Designing an antibody against a UxaA family hydrolase

The target is a UxaA family hydrolase from Escherichia coli, or possibly a single domain of it. The site is mostly loops, with some strand and a little helix, and it mixes acidic and basic side chains with exposed backbone. The binder is an antibody Fv, made of a heavy chain (HC) and a light chain (LC) variable domain. All structures and binding outcomes here are computed predictions, not measurements.

Target sequence: MNKTPILKLNNSDDVVIARTELPAGSWLESESMETRDLIPAGHKIALRDIPAGSAVKRYGQIIGFATRDIRQGEHIHVHNLGNRVDTTQHRKT

Starting design: VH: QVQLVQSGAELKKPGASVKLSCKASGYTFTRRSMSWVKQATGQGLEWIGEINPGNGNTYYNEKFKGRATLTADKSTSTAYMELRSLRSEDSAVYFCARPKTYAEDKIWGTGTTVTVSS VL: DIQMTQSPSSLSASVGDRVTITCKASDHVYNKLAWYQQKPGQAPRLLISGAFTLATGVPSRFSGSGTGKDYTLTISSLQPEDFATYYCQQDYSIPPTFGGGTKVEIK

The two are predicted to dock like this:
Amino acid sequence: MNKTPILKLNNSDDVVIARTELPAGSWLESESMETRDLIPAGHKIALRDIPAGSAVKRYGQIIGFATRDIRQGEHIHVHNLGNRVDTTQHRKT
Amino acid sequence: QVQLVQSGAELKKPGASVKLSCKASGYTFTRRSMSWVKQATGQGLEWIGEINPGNGNTYYNEKFKGRATLTADKSTSTAYMELRSLRSEDSAVYFCARPKTYAEDKIWGTGTTVTVSS
Amino acid sequence: DIQMTQSPSSLSASVGDRVTITCKASDHVYNKLAWYQQKPGQAPRLLISGAFTLATGVPSRFSGSGTGKDYTLTISSLQPEDFATYYCQQDYSIPPTFGGGTKVEIK
């Protein structure tokens, strides 16, 4: 792994974290993927497609649920990540 | 220079299929998605779908799902859009487009006119 | 699908005029909004991305504003080359959808 502008904390994570602000269309060499949005420093980037209602993991832990379909490379934040569980019991993991 | 050069005009009968091409140059084809947009006369712009040429993943507007097929040929840096079961309302100009990158703004292809008439 | 409603559908203006074009989304699009310019026989040209960010080479007389569902493109002093059709597009939700367009004509 080369030095990258991102931080990946667990191989099972659905997100990586931008170390610096990343313009839309940035190429993330370590992940072989393109960002779709401007990603503020410290913010989350989707590593893969995440269907609406799916759990989203960071540090191997569920941090929320997708409120709509999220494409790989999208900025993940309050606009598409919520705390509500649509069908399952709330858990702290 | 980044360029998206599209195939020439098509004249088709209802029920036929058409396969349009979009040849990319001036950037790494497999690193950027390619989208397709329809513009019918007087109807504005309508997104058809997109393909990631690197991994083959596609997303479709539900309106075109089942009739449109997006493919890409890495060896020729060419994206394709096939539209089946053509109808008169499919008469339009079809554009390919590569999204904005950190270095370059969104680039549109030259457009391909498809005319469907009986 | 998120519907994008542009207004006006057309307008007449003179060189030097301030022009505003509005775009209303049927749901919040969280600034995932672009503005395009299109001249007859040509492909659209990106003017603004992320609701506010000018594309490279776009003159500073163009600006974007808005939030939530309501967005505006402003041309502070219309130039002869600005007579064209303008479109908004949301890219928050699949499918990305466009406004119906605003034709800016010479008065």

Numbering runs sequentially along each chain, not by an antibody scheme. Binder residues carry HC or LC, and residues without a chain label belong to the target. Each variant is built on, and compared with, the best design so far, called the reference.

What happens with HC tyrosine 102 to asparagine and LC isoleucine 94 to glutamate?

Result: Predicted affinity falls sharply. In the reference, HC Tyr102 in CDR-H3 rests on Pro23 and forms backbone hydrogen bonds with Ala24 and Gly25, while LC Ile94 in CDR-L3 lies against Arg71. The variant cannot be placed reliably, so its contacts are unknown. Both new side chains are polar, and lost nonpolar packing is a plausible cause.

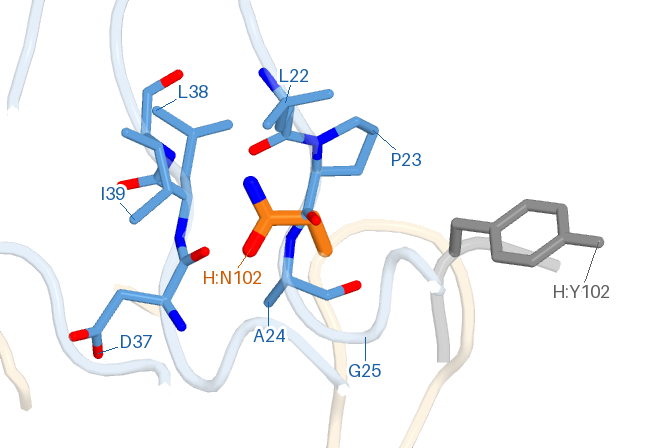
HC tyrosine 102 to asparagine, overlaid on the reference near Pro23, Ala24 and Gly25, with the old side chain gray, the new one orange and target residues blue. Each close-up shows one of several predicted models, with close polar atoms joined by dashes; a bond that most other predictions lack is treated as absent in the text.

How does the design respond to HC arginine 31 to lysine and HC tyrosine 59 to aspartate?

Result: The pair is predicted to be very damaging. HC Arg31 in CDR-H1 lies against Trp27 and forms a salt bridge with Glu29. HC Tyr59 in CDR-H2 hydrogen bonds to Asp49 and touches Arg71. No dependable complex emerges, but an aspartate would remove the ring and could repel Asp49.

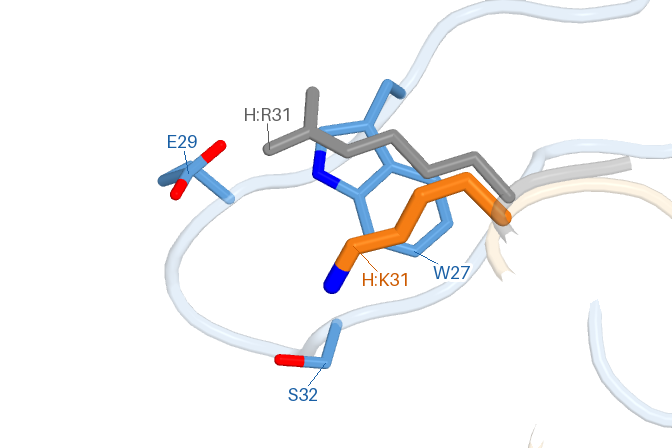
HC arginine 31 to lysine, overlaid on the reference beside Trp27 and Glu29.

What about HC arginine 31 to tryptophan, HC tyrosine 102 to serine, LC aspartate 91 to glutamine and LC tyrosine 92 to aspartate?

Result: These edits are expected to hurt badly. In CDR-L3 of the reference, LC Asp91 pairs with Arg71, and LC Tyr92 both packs and hydrogen bonds with Arg68 and His79. The variant gives up that ring and the charges facing Glu29 and Arg71. Its binding mode is uncertain, and no single edit can be blamed.

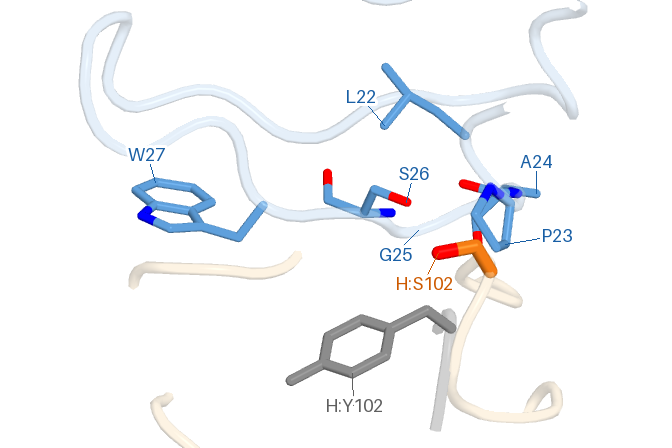
HC tyrosine 102 to serine, superimposed on the reference near Pro23, Ala24 and Gly25.

What comes of HC asparagine 52 to arginine with HC tyrosine 102 to phenylalanine?

Result: The predicted effect is negative. HC Asn52 in CDR-H2 only grazes Gln72. Arginine packs against it and adds a hydrogen bond, but also brings a positive charge close to Arg36. HC Phe102 keeps the contact with Pro23 and the backbone bond to Ala24, but loses the bond to Gly25. The repulsion or the lost bond may outweigh the gains.

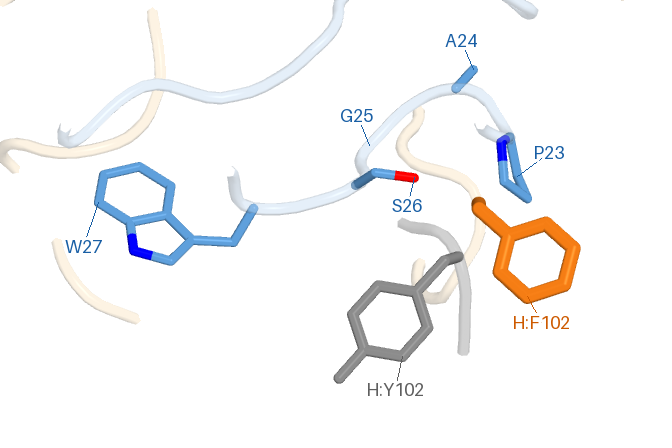
HC tyrosine 102 to phenylalanine, beside Pro23, Ala24 and Gly25.

How do HC arginine 31 to glutamate and HC tyrosine 102 to leucine fare?

Result: Predicted affinity falls steeply. Reversing the charge at HC 31 would put an acid beside Glu29, probably turning attraction into repulsion, while leucine changes the shape presented to Pro23. Without a trustworthy structure of the variant, both remain inferences.

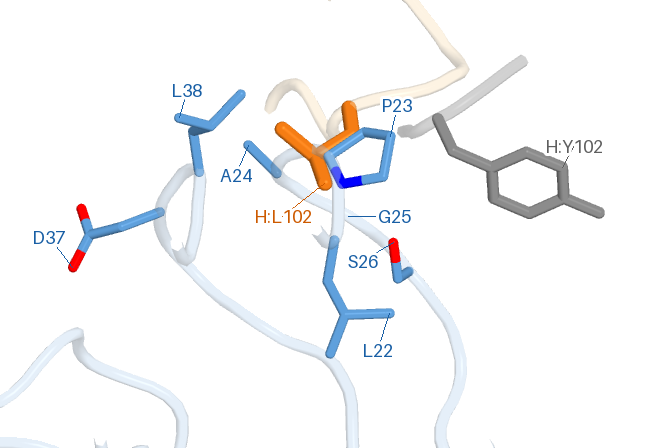
HC tyrosine 102 to leucine, overlaid on the reference near Pro23, Ala24 and Gly25.

What follows from HC arginine 31 to glutamine and HC glutamate 50 to glycine?

Result: The predicted effect is strongly negative. HC Glu50 in CDR-H2 forms salt bridges with Arg36 and Arg71, and glycine has no side chain to replace them. Glutamine at HC 31 likewise offers Glu29 no charge. The new contacts are unresolved, but lost charge pairing is a likely explanation.

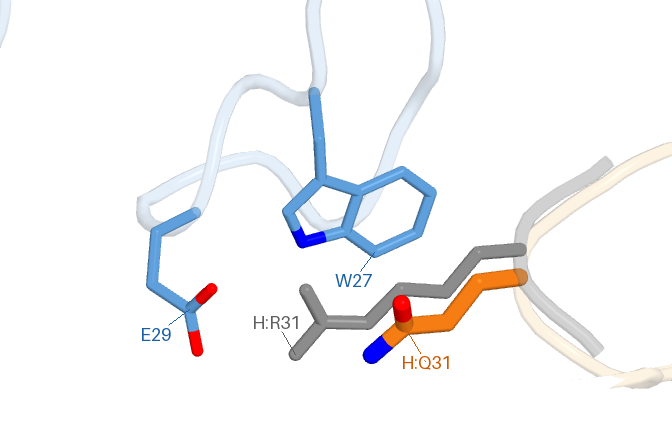
HC arginine 31 to glutamine, superimposed on the reference beside Trp27 and Glu29.

What if the edits are HC arginine 32 to tyrosine and LC tyrosine 92 to tryptophan?

Result: The variant is expected to hurt binding. HC Arg32 in CDR-H1 forms a salt bridge with Glu34 and hydrogen bonds to the backbone of Gly25. Tyrosine lacks its charge, and tryptophan at LC 92 may fit less easily against Arg68 and His79. The modelled complex is too uncertain to check either idea.

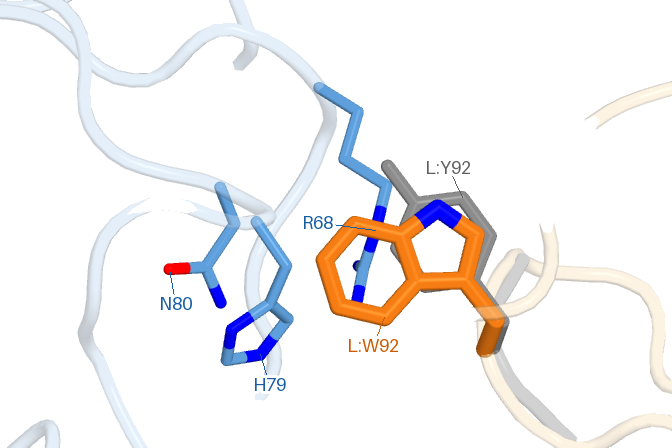
LC tyrosine 92 to tryptophan, overlaid on the reference beside Arg68 and His79.

Where do HC serine 33 to asparagine and HC tyrosine 102 to glycine lead?

Result: Together they are predicted to be highly damaging. HC Ser33 in CDR-H1 only brushes Glu34, and a larger residue might crowd it. Glycine at HC 102 removes the side chain that meets Pro23 and may loosen the loop. The variant has no clear placement on the target.

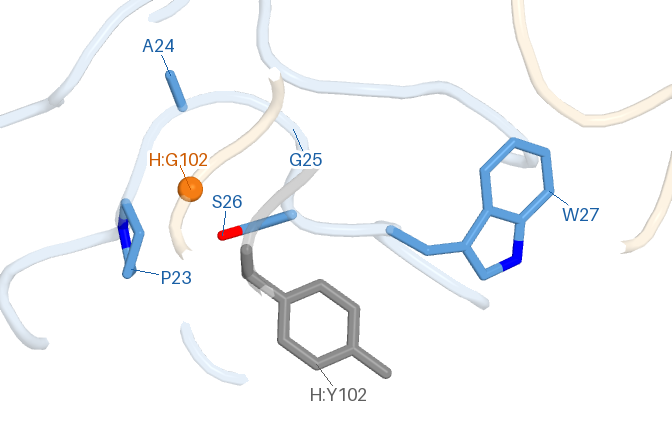
HC tyrosine 102 to glycine, superimposed on the reference near Pro23, Ala24 and Gly25.

What happens with HC tyrosine 102 to proline and LC valine 29 to isoleucine?

Result: Predicted affinity rises, and this variant becomes the reference. Proline gives up the tyrosine's backbone hydrogen bonds but nestles against Pro23, Gly25 and Ser26. Its compact ring may suit this run of small residues while stiffening CDR-H3. LC 29 in CDR-L1 makes no lasting target contact before or after, though an indirect contribution cannot be excluded.

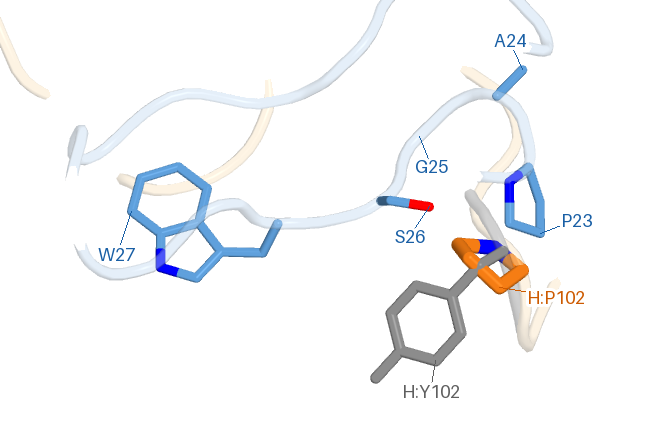
HC tyrosine 102 to proline, beside Pro23, Gly25 and Ser26.

What about HC serine 33 to threonine, HC proline 99 to asparagine, HC threonine 101 to serine and LC tyrosine 92 to leucine?

Result: The set is predicted to be advantageous, and all four edits enter the reference. HC Thr33 keeps the backbone hydrogen bond that serine now makes to Glu34 and adds one from its side chain. LC Leu92 loses the tyrosine's hydrogen bonds but still sits against Arg68 and His79, and LC Lys32 gains contact with His79. HC 99 and HC 101 in CDR-H3 remain at the fringe of the interface. The new contacts may explain the gain, but the edits cannot be credited separately.

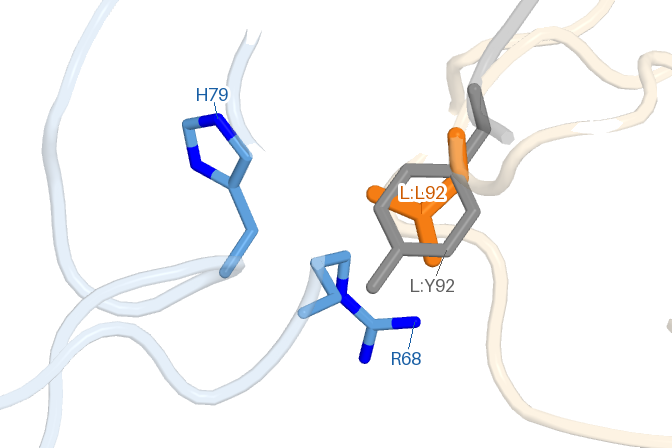
LC tyrosine 92 to leucine, beside Arg68 and His79.

How do HC arginine 32 to glutamate and HC glutamate 50 to aspartate fare?

Result: Predicted affinity falls a long way. The first edit would replace the salt bridge to Glu34 with facing negative charges. The second keeps its charge but may be too short to reach Arg36 and Arg71. No reliable structure is available to confirm either reading.

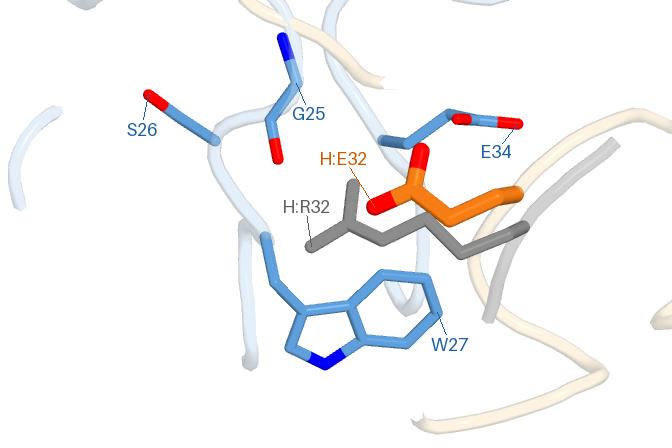
HC arginine 32 to glutamate, overlaid on the reference near Gly25 and Glu34.

What comes of HC arginine 31 to lysine with LC leucine 92 to tyrosine?

Result: The combination is expected to hurt considerably. Yet lysine preserves the contact with Trp27 and the salt bridge to Glu29, and tyrosine regains hydrogen bonds to Arg68 and the backbone of His79. LC Asp91 even adds a backbone hydrogen bond to Arg71, although LC Lys32 loses its packing against His79. These contacts do not explain so large a drop.

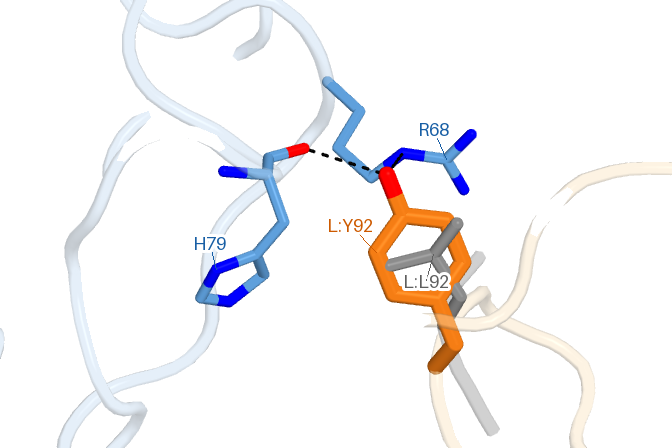
LC leucine 92 to tyrosine, beside Arg68 and His79.

What if the edits are LC serine 93 to isoleucine and LC isoleucine 94 to aspartate?

Result: The predicted effect is severely negative. LC Ser93 in CDR-L3 hydrogen bonds to Arg68, which an isoleucine side chain cannot do. Aspartate might seem a natural partner for Arg71, but LC Ile94 may matter as a nonpolar surface for that arginine to lie on. How the variant would dock is unclear.

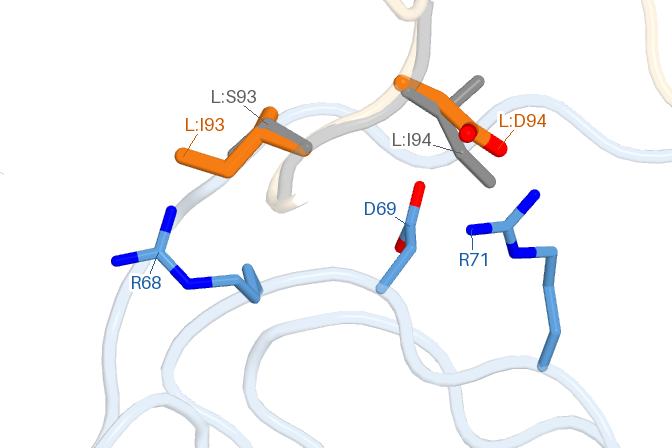
LC serine 93 to isoleucine and LC isoleucine 94 to aspartate, superimposed on the reference near Arg68, Asp69 and Arg71.

Where do HC lysine 100 to leucine and LC serine 93 to tyrosine lead?

Result: They are predicted to be very damaging. HC Lys100 in CDR-H3 leans on Ala24, and LC Ser93 supplies its hydrogen bond to Arg68. Tyrosine also has a hydroxyl, but on a bulky ring that probably cannot put it in the same place. The variant's contacts are unresolved, and either edit could be responsible.

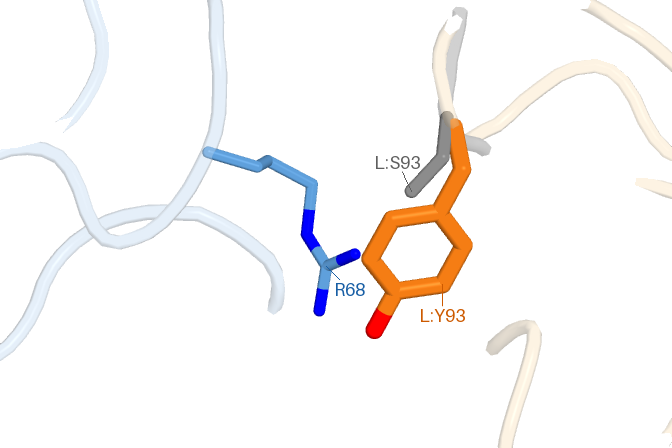
LC serine 93 to tyrosine, overlaid on the reference beside Arg68.

How does the design respond to HC methionine 34 to isoleucine and HC lysine 100 to proline?

Result: The pair is expected to help, and both edits join the reference. HC 34 in CDR-H1 has no persistent target contact in either form. HC Pro100 only skims Ala24 and Gly25, where lysine packed against Ala24, while HC Arg32 now settles against Gly25. The benefit may therefore come from loop shape or rigidity.

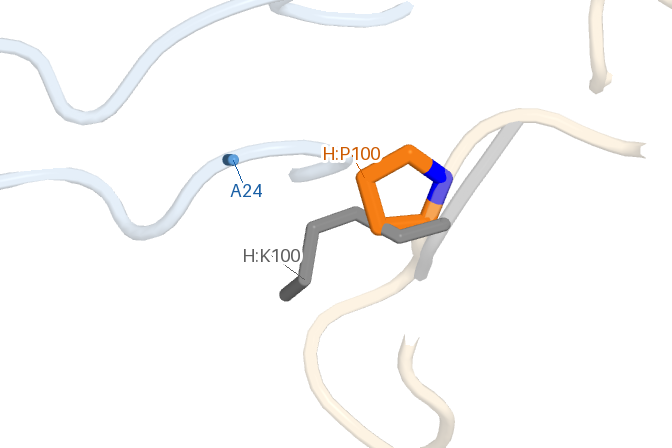
HC lysine 100 to proline, beside Ala24.

What follows from HC arginine 32 to glutamine and LC aspartate 91 to asparagine?

Result: Predicted affinity falls sharply. In the reference, HC Arg32 lies on Gly25 and hydrogen bonds to its backbone, and LC Asp91 forms a salt bridge with Arg71. Neutral amides can hydrogen bond, but asparagine cannot supply the charge and glutamine may lack the reach. The variant yields no convincing complex.

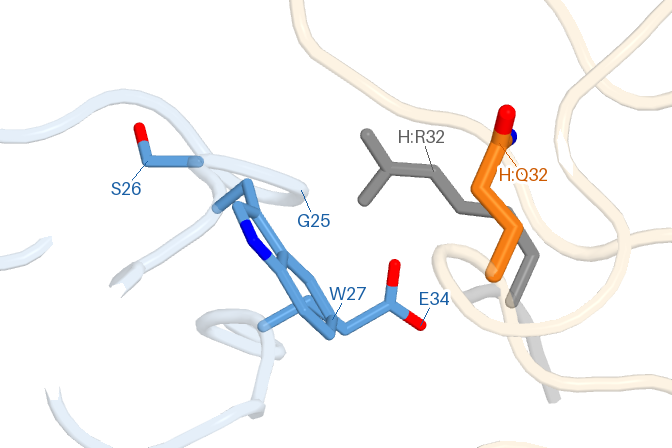
HC arginine 32 to glutamine, near Gly25 and Glu34.

What about HC arginine 32 to leucine, HC asparagine 55 to aspartate, HC serine 101 to asparagine and LC isoleucine 94 to arginine?

Result: The predicted effect is strongly negative. Leucine cannot reproduce the side-chain hydrogen bond to Gly25, and arginine at LC 94 could repel Arg71. HC Asn55 in CDR-H2 only brushes Gln72, as HC Ser101 does Ala24 and Gly25. With the variant's position uncertain, the loss cannot be assigned to any one edit.

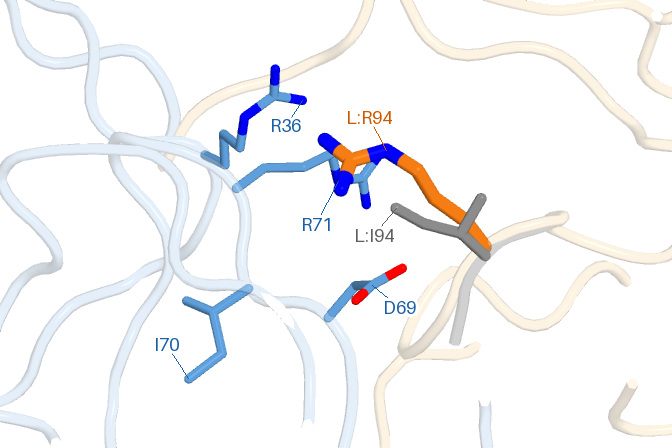
LC isoleucine 94 to arginine, superimposed on the reference near Arg36 and Arg71.

The best design overall carries HC Thr33, Ile34, Asn99, Pro100, Ser101 and Pro102, together with LC Ile29 and Leu92. Its predicted binding is far better than that of the start, and its modelled interface is moderately confident.

Final design: VH: QVQLVQSGAELKKPGASVKLSCKASGYTFTRRTISWVKQATGQGLEWIGEINPGNGNTYYNEKFKGRATLTADKSTSTAYMELRSLRSEDSAVYFCARNPSPAEDKIWGTGTTVTVSS VL: DIQMTQSPSSLSASVGDRVTITCKASDHIYNKLAWYQQKPGQAPRLLISGAFTLATGVPSRFSGSGTGKDYTLTISSLQPEDFATYYCQQDLSIPPTFGGGTKVEIK

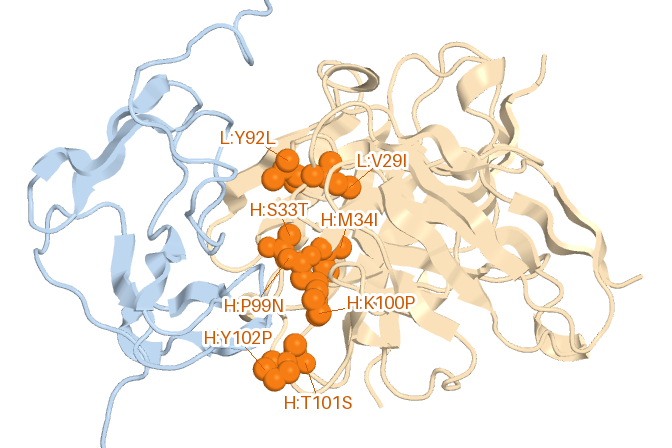
The whole final complex, with the target pale blue, the binder pale orange and the side chains that differ from the start as orange spheres.

Against this target, the predictions favor matched charges: HC Glu50 facing Arg36 and Arg71, LC Asp91 facing Arg71, HC Arg31 by Glu29 and Trp27, and LC Lys32 by Asp37. They favor keeping hydrogen bonds from HC Arg32 to the Gly25 backbone, HC Thr33 to Glu34, HC Tyr59 to Asp49 and LC Ser93 to Arg68. Packing comes from a compact proline at HC 102 along Pro23 to Ser26, aliphatic LC Leu92 and LC Ile94 against Arg68 and Arg71, and the ring of LC Tyr30 on His79.

The predictions disfavor neutralizing or reversing the paired charges, placing arginine near Arg36 or Arg71, and putting a charge of either sign at LC 94. Extra hydrogen bonds alone do not ensure a predicted gain. Because every variant combines edits, these preferences are firmer as a pattern than at any single position.